Designing a nanobody against a bacterial AraC-like protein

The target is a bacterial AraC-like protein, or possibly one domain of it.

Target sequence: MTTFAEFESAERAAGADAVIERQWAPLTVLDTHTHPFAARALVVQGELWLAVDRDGQHGAERRLGPGDRFELARDVPHRERYGPEGATYWVARKA

Starting nanobody: EVQLLESGGGEVQPGGSLRLSCAASGFTFSIHSQSWYRQAPGKQREWVSVITKSGSTYYAESVKGRFTISRDNAKNTLYLQMSSLRAEDTAVYYCVRVVLYKEGGDIHQIMYWGQGTLVTVKP

Computed backbone of the complex, before any changes:
């Protein structure tokens, strides 16, 4: 299993400005939003469902669990919801 | 001001029962999911149970079938009924509320924790 230190080292070598751990509480819902940075993430605990809502269209939800990765380009609209155990992922960001 | 105050902890024998309460104030209780977490001595805090605003309930595998979460929206009170208690259930139990906010172009969460109530299950 990849460690946080290994994930951080690899992502910073690839140009990440920040690498952090995020923990989300059970059943958290984040409605469609954007952020002004690109994100690359590795899920390490729990599960979430992620959908990209590009061009005003609601995308299909993709289930993500431990070992799964996801990427979001800067300003891409997306939404997510977290399972009953919440989730933890490591995320690398680049402005 | 958000306030969460747990009560009902104490010492019990293995196989015993306790009912924990969490009095909540400073927010609209009925429109939020509410959670219990616990922290055993020398361990990290771990999630125990959650009840949604619609009343659906979920449990960590280690307590499923033994613990029941409930709430009374008229009293702004969250409950945890614990049965068939085991030594490994010894912990400080916390009532938790999660708030989401946007700052710096990102979504953040704040977890509000009560002071905790100690449950001790004797060996």
């Amino acid at each position: 299993m990849t460690t946080f230190a290994e994930f951080e080292s690899a992502e910073r070598a690839a140009g990440a400005d920040a690498v952090i751990e995020r923990q989300w509480a059970p059943l958290t819902v984040l409605d469609t939003h954007t952020h002004p940075f690109a994100a690359r993430a590795l899920v390490v605990q729990g599960e979430l469902w992620l959908a990209v809502d590009r061009d005003g269209q609601h995308g299909a939800e993709r289930r993500l669990g431990p070992g799964d990765r996801f990427e979001l380009a800067r300003d891409v609209p997306h939404r997510e919801r977290y399972g009953p155990e919440g989730a933890t992922y490591w995320v690398a960001r680049k402005a | 001001e958000v306030q969460l105050l747990e009560s009902g902890g104490g010492e019990v024998q293995p196989g015993g029962s306790l009912r924990l309460s969490c009095a909540a104030s400073g927010f609209t209780f009925s429109i939020h999911s509410q959670s219990w977490y616990r922290q055993a001595p020398g361990k990290q805090r771990e999630w125990v149970s959650v009840i949604t605003k619609s009343g659906s309930t979920y449990y960590a595998e280690s307590v499923k079938g033994r613990f029941t979460i409930s709430r009374d929206n008229a009293k702004n009170t969250l409950y945890l009924q614990m049965s068939s208690l085991r030594a490994e259930d010894t912990a400080v139990y916390y009532c938790v509320r999660v708030v989401l906010y946007k700052e710096g172009g990102d979504i953040h969460q704040i977890m509000y924790w009560g002071q905790g109530t100690l449950v001790t299950v004797k060996p």

The site spans target strand residues R22 to W24, L27 to D31 and R93, and loop residues A25, P26, H33 to F37, P84 and E85. Numbering runs sequentially along each chain and follows no antibody scheme.

Every structure and outcome here reflects how a prediction model sees the interface, and none is a laboratory measurement. Each candidate carries substitutions in the nanobody and is compared with the reference, the best design so far.

1. Problem: Binder F29 in CDR1 and S54 in CDR2 have no stable target contact, while K102 in CDR3 grazes target T34. What do F29Y, S54D and K102P do? Solution: The prediction is essentially unchanged, and the start remains the reference. None of the new residues holds the target, which may explain the tolerance. Binder H32 and M111 gain packing on target T28 and A25, while packing on target P84 and E85 is reduced.

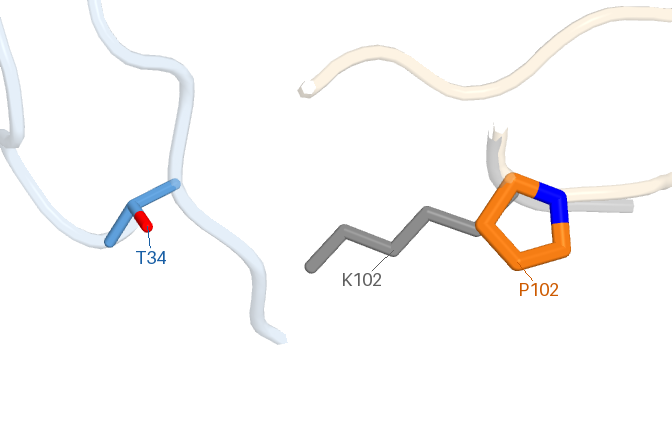
K102P beside target T34, with the old side chain gray, the new one orange and the target blue. Dashes in these pictures mark polar contacts in a single prediction; a bond that most other predictions lack is treated as absent in the text.

2. Problem: In CDR3, D106 forms salt bridges with target R22 and R93 and rests against F37. Binder I107 makes a backbone hydrogen bond to target R22 and nestles against W24, L30 and H33. How do D106T and I107L fare? Solution: The predicted loss is large, and no reliable pose emerges. Threonine cannot offer the arginines a negative charge, a likely cost, though leucine's different branching may also matter.

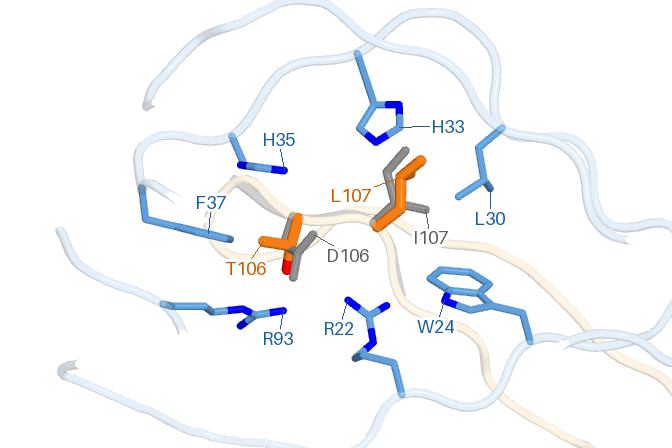
D106T and I107L among target R22, W24, L30, H33, F37 and R93.

3. Problem: Binder F29, T57 and V99, one in each CDR, make no lasting target contact. What follows from F29Y, T57L and V99G? Solution: The candidate comes out level and is not kept. The substituted positions stay out of contact. Binder H32 now meets target T28 and V29, while binder Y58 leaves target P84, shifts that may offset each other.

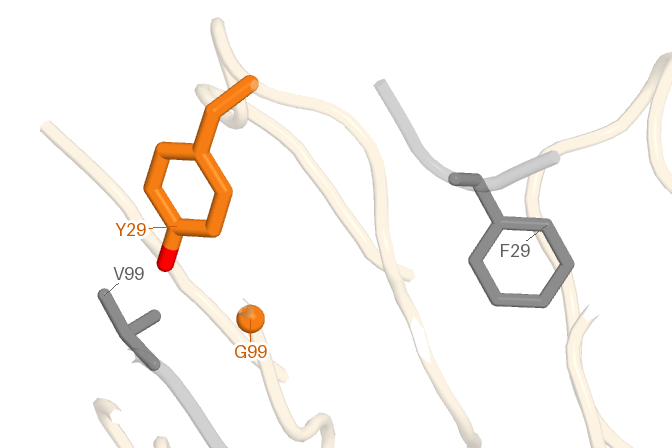
F29Y and V99G, with no target residue near enough to draw.

4. Problem: S56 in CDR2 has no steady partner, and H108 in CDR3 only brushes target R22. Do S56G and H108Y change anything? Solution: Predicted binding stays about the same, so the reference stands. The tyrosine does settle against target R22, but an added contact need not bring a gain.

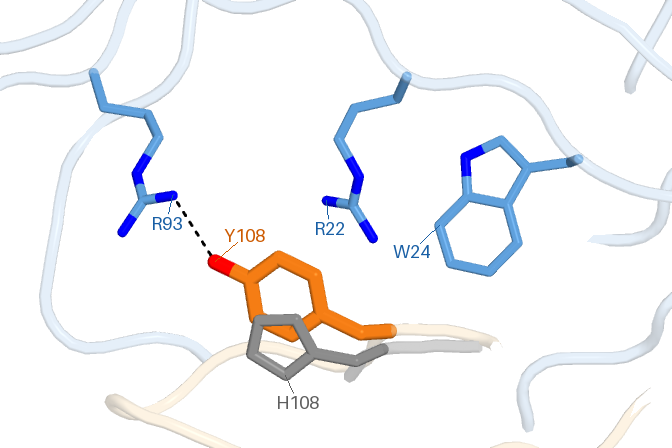
H108Y near target R22, W24 and R93.

5. Problem: S30 and I31 in CDR1 lack stable contacts, and binder K102 skims target T34. What about S30D, I31V and K102P? Solution: The prediction is again a draw, and nothing is carried forward. The new residues do not engage the target, and binder H32 and Y58 shift their contacts as in candidate 3. These positions seem permissive.

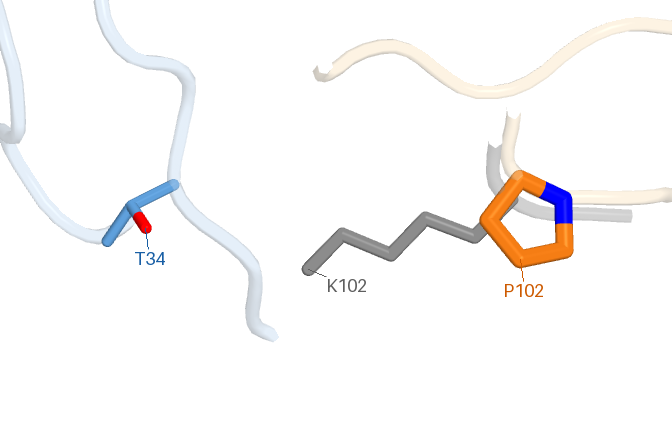
K102P next to target T34.

6. Problem: Y58 in CDR2 lies against target L27 and P84. Q109 in CDR3 hydrogen-bonds to the backbone of target Q23 and A25 and leans on W24. What happens with Y58R and Q109H? Solution: The modelled interaction gets much weaker, with no dependable placement. Histidine probably cannot reproduce the reach of glutamine's amide, and arginine brings charge to a nonpolar patch. Either could be responsible.

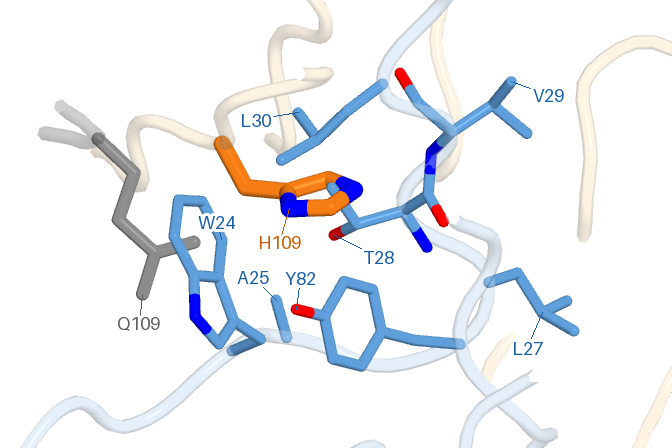
Q109H with target W24, A25, L27 and T28 among its neighbors.

7. Problem: G105 in CDR3 lightly touches the target loop from T34 to F37, while binder I107 and Q109 both contact target W24 and supply hydrogen bonds. Where do G105Y, I107L and Q109M lead? Solution: This candidate comes out far behind in the prediction, its pose uncertain. Methionine lacks the amide that bonds to the target backbone, and tyrosine may crowd the loop, but their effects cannot be separated from leucine's.

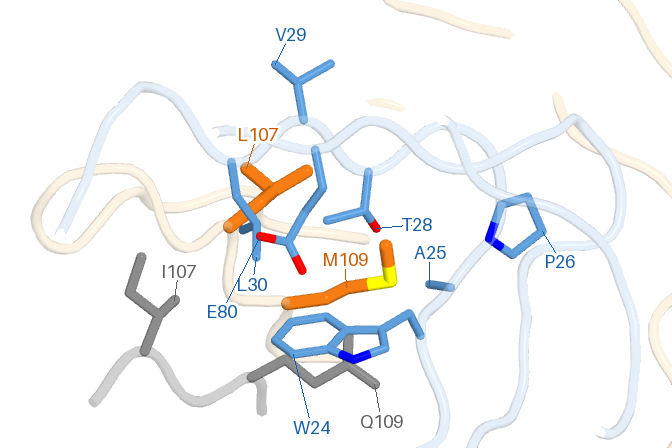
I107L and Q109M near target W24, A25, T28 and L30.

8. Problem: Binder Y58 covers target L27 and P84, and binder I107 fits against target W24, L30 and H33. How do the smaller side chains of Y58H and I107V do? Solution: The result is a predicted loss, without a trustworthy pose. Both substitutions remove nonpolar surface, which plausibly loosens the fit.

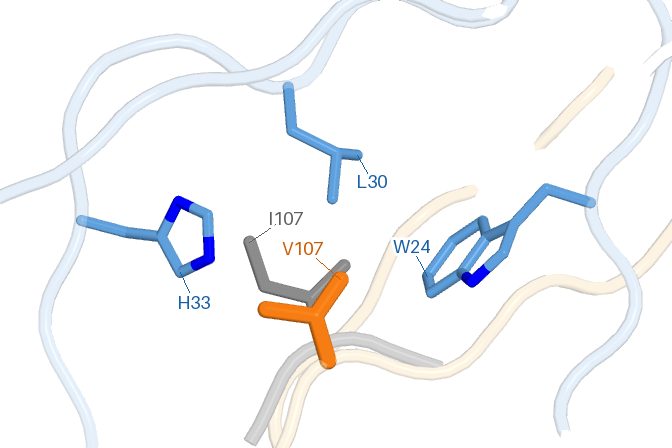
I107V beside target W24, L30 and H33.

9. Problem: In CDR3, K102 grazes target T34, Q109 bonds to target Q23 and A25, and M111 has no steady contact. What do K102P, Q109L and M111E bring? Solution: They are predicted to diminish binding sharply, and the nanobody finds no convincing position. Since K102P is tolerated in candidates 1 and 5, suspicion falls on the missing amide or the added charge.

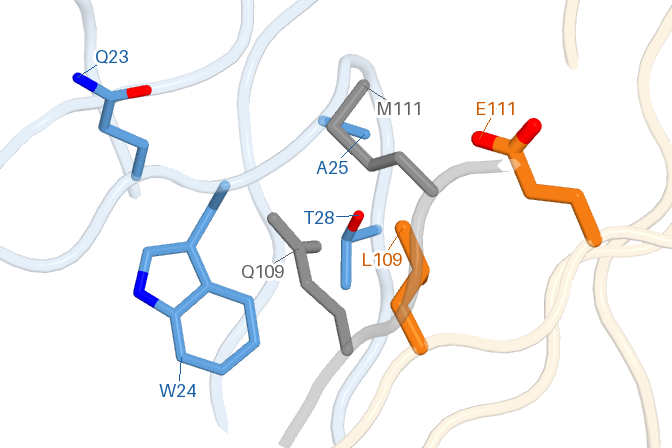
Q109L and M111E by target Q23, W24, A25 and T28.

10. Problem: H32 and S33 in CDR1, like M111 in CDR3, have no stable contact in the reference. What is the effect of H32N, S33T and M111E? Solution: This is a predicted gain, and all three enter the new reference. Binder N32 hydrogen-bonds to the backbone of target V29, while binder T33 and E111 make only glancing contact. Binder T52 gains packing on target L27, although some packing on target A25, P84 and E85 goes. Asparagine's amide suits an exposed strand backbone and may help, but no candidate isolates it.

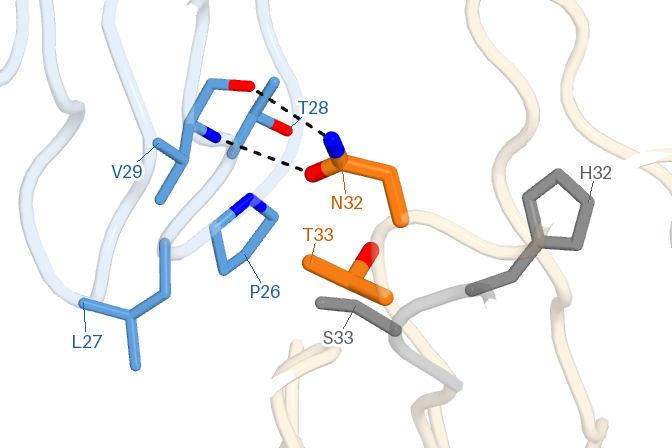
H32N and S33T along target P26, L27, T28 and V29.

11. Problem: Binder N32 now bonds to target V29, and binder D106 pairs with target R22 and R93. What comes of N32L and D106Q? Solution: The candidate is expected to be a far weaker binder and cannot be placed reliably. Leucine has no hydrogen-bonding side chain and glutamine has no charge, so two polar attachments are probably compromised together.

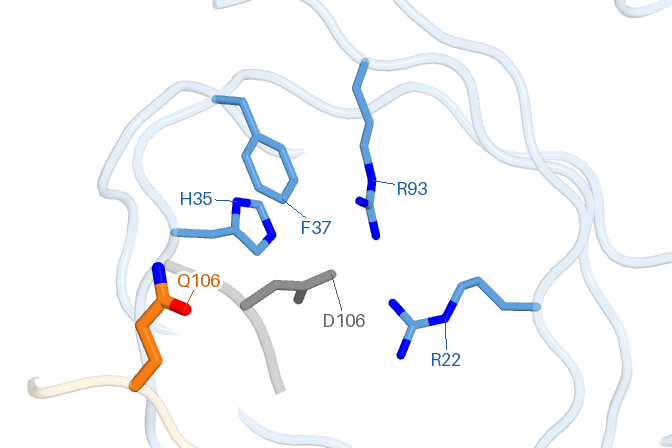
D106Q with target R22, H35, F37 and R93.

12. Problem: In CDR3, V98 brushes target A25 and T28, and L100 sits against target T28 and L30. Binder N32 holds the backbone of target V29. How do N32S, V98T and L100G compare? Solution: A large predicted loss follows, with the pose unresolved. Glycine removes leucine's packing surface entirely, and serine may be too short to replace asparagine.

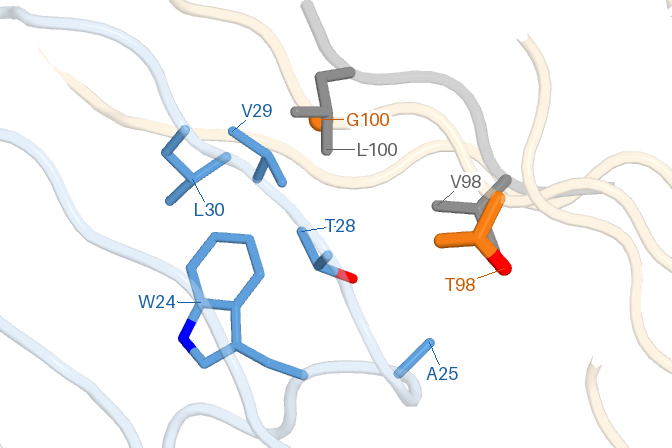
L100G and V98T near target A25, T28 and L30.

13. Problem: V50 in CDR2 contacts target L27. In this reference, binder I107 rests on target H33 and keeps its backbone bond to R22. What do V50L and I107T do? Solution: The modelled interaction gets weaker. Binder L50 reaches target P26 and L27, while binder T107 retains the backbone bond and meets target W24 and L30 instead of H33. Binder V98 regains target A25, but the binder loses N32's hydrogen bond, T52's packing and part of L100's. Polar threonine may suit this largely nonpolar patch poorly, or the larger leucine may displace its neighbors.

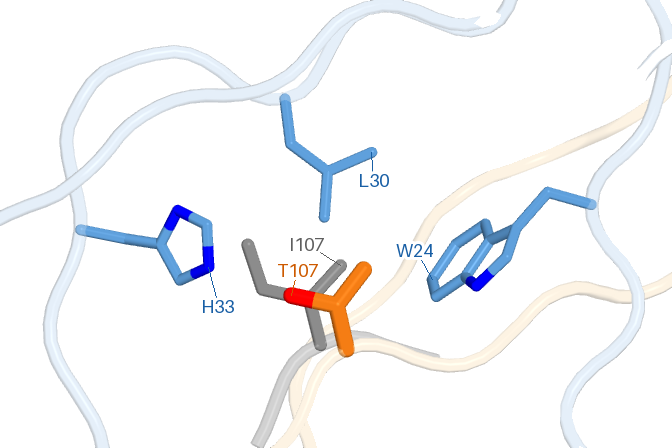
I107T among target W24, L30 and H33.

14. Problem: Binder L100 lies on target T28 and L30, binder G105 skirts target T34 to F37, and binder Q109 bonds to the target backbone. What results from L100V, G105L and Q109M? Solution: Predicted binding falls steeply, and no clear pose remains. Losing the amide is again a plausible cause, alongside shorter reach at position 100 and added bulk at 105.

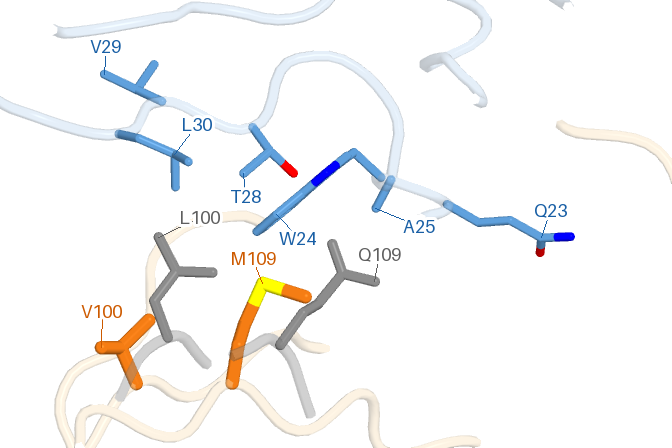
Q109M and L100V by target Q23, W24, A25, T28 and L30.

15. Problem: Binder L100 offers nonpolar contact to target T28 and L30, and binder Q109 offers hydrogen bonds to target Q23 and A25. What if L100T and Q109I reverse those polarities? Solution: The candidate lands far behind in the prediction, without a settled pose. Isoleucine cannot make glutamine's side-chain bonds, and threonine probably covers less of the target than leucine.

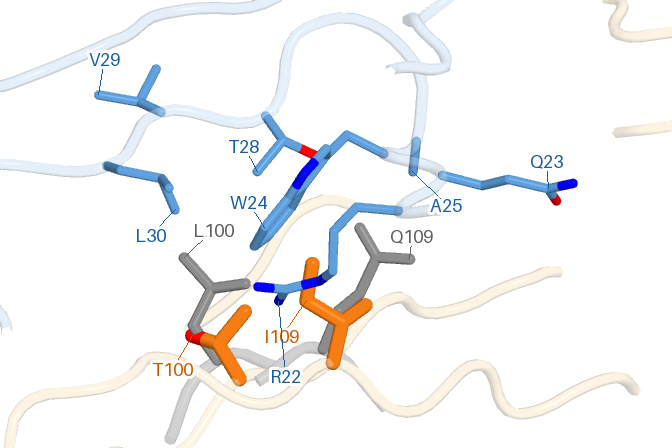
Q109I and L100T near target Q23, W24, A25, T28 and L30.

16. Problem: Binder K102 just reaches target T34, while binder Q109 engages target Q23, W24 and A25. How do K102P and Q109L fare as a pair? Solution: A much weaker binder is expected, and its placement is uncertain. Given the tolerance of K102P in the starting design, this is the clearest sign that position 109 needs its amide.

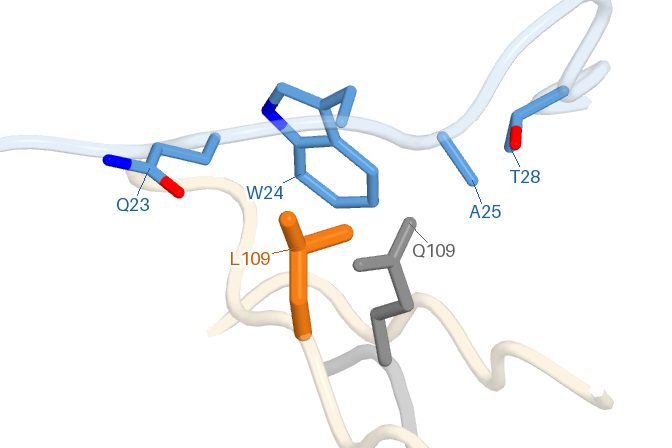
Q109L beside target Q23, W24, A25 and T28.

17. Problem: Binder F29 and T57 still have no steady target contact. What do F29Y and T57L do in this reference? Solution: They are predicted to boost binding, and both join the reference. Neither holds the target directly, but binder N32 adds packing on target T28, binder K53 meets target V29, and framework W47 hydrogen-bonds to the backbone of target P84. An indirect adjustment of the loops is possible. The contacts do not explain why the same pair is neutral in candidate 3, where V99G accompanies it on the starting design.

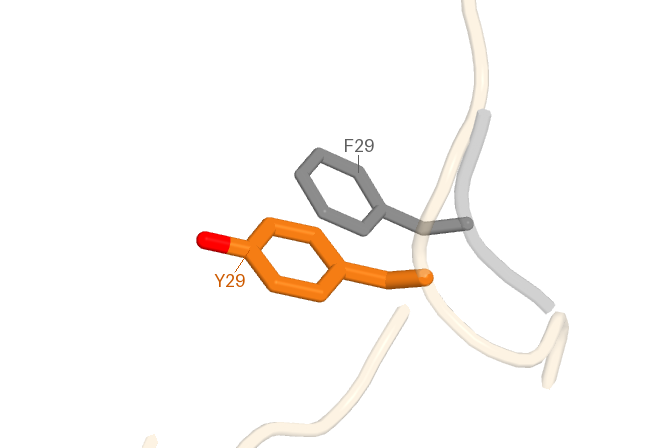
F29Y, with no target residue close enough to show.

18. Problem: Binder I31 and L57 lack stable contacts, and binder T33 grazes target P26, L27 and T28. What follows from I31V, T33I and L57T? Solution: The predicted loss is large, so the reference stays. Contacts at the substituted positions look unchanged, yet binder N32 and K53 lose their packing on target T28 and V29. Undoing T57L or enlarging residue 33 might shift the loops, though the contacts hardly account for so large an effect.

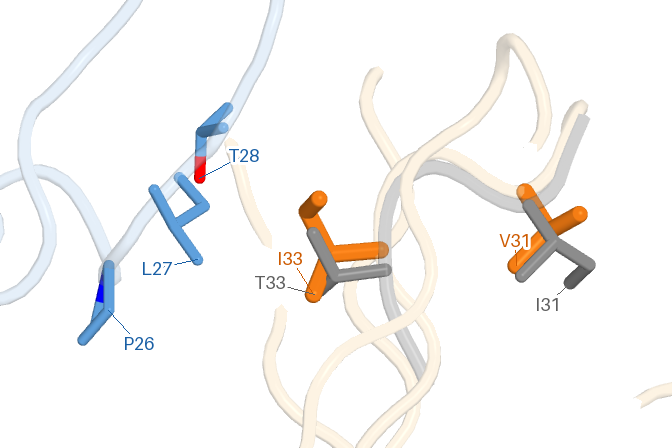
T33I and I31V with target P26, L27 and T28.

The best design is candidate 17, carrying F29Y, H32N, S33T, T57L and M111E. It comes out far ahead of the start in the prediction, and its interface is modelled with moderate confidence.

Final nanobody: EVQLLESGGGEVQPGGSLRLSCAASGFTYSINTQSWYRQAPGKQREWVSVITKSGSLYYAESVKGRFTISRDNAKNTLYLQMSSLRAEDTAVYYCVRVVLYKEGGDIHQIEYWGQGTLVTVKP

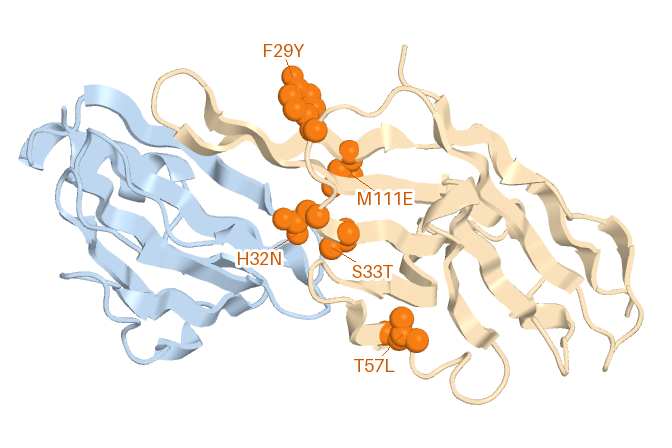
The final complex, with the target pale blue, the binder pale orange and side chains that differ from the start as orange spheres.

What does this target want from a binder? In CDR3, the predictions favor a negative charge at D106 for target R22 and R93, and an amide at Q109 for the backbone of target Q23 and A25. They also favor nonpolar side chains at binder I107, against target W24, L30 and H33, and at binder L100, against target T28 and L30.

Outside CDR3, they favor an amide at binder N32 for the backbone of target V29, with binder W47, V50, T52 and Y58 covering target P26, L27 and P84. In the final model, binder K53 also forms a salt bridge with target D31, and binder K102 bonds to the backbone of target T34. Binder Y29 and L57 appear to help indirectly, as a pair.

The predictions argue against replacing binder Q109, neutralizing D106, shrinking or reshaping L100 and I107, and perhaps enlarging G105 or replacing Y58. Because every candidate combines substitutions, each of these preferences remains an inference.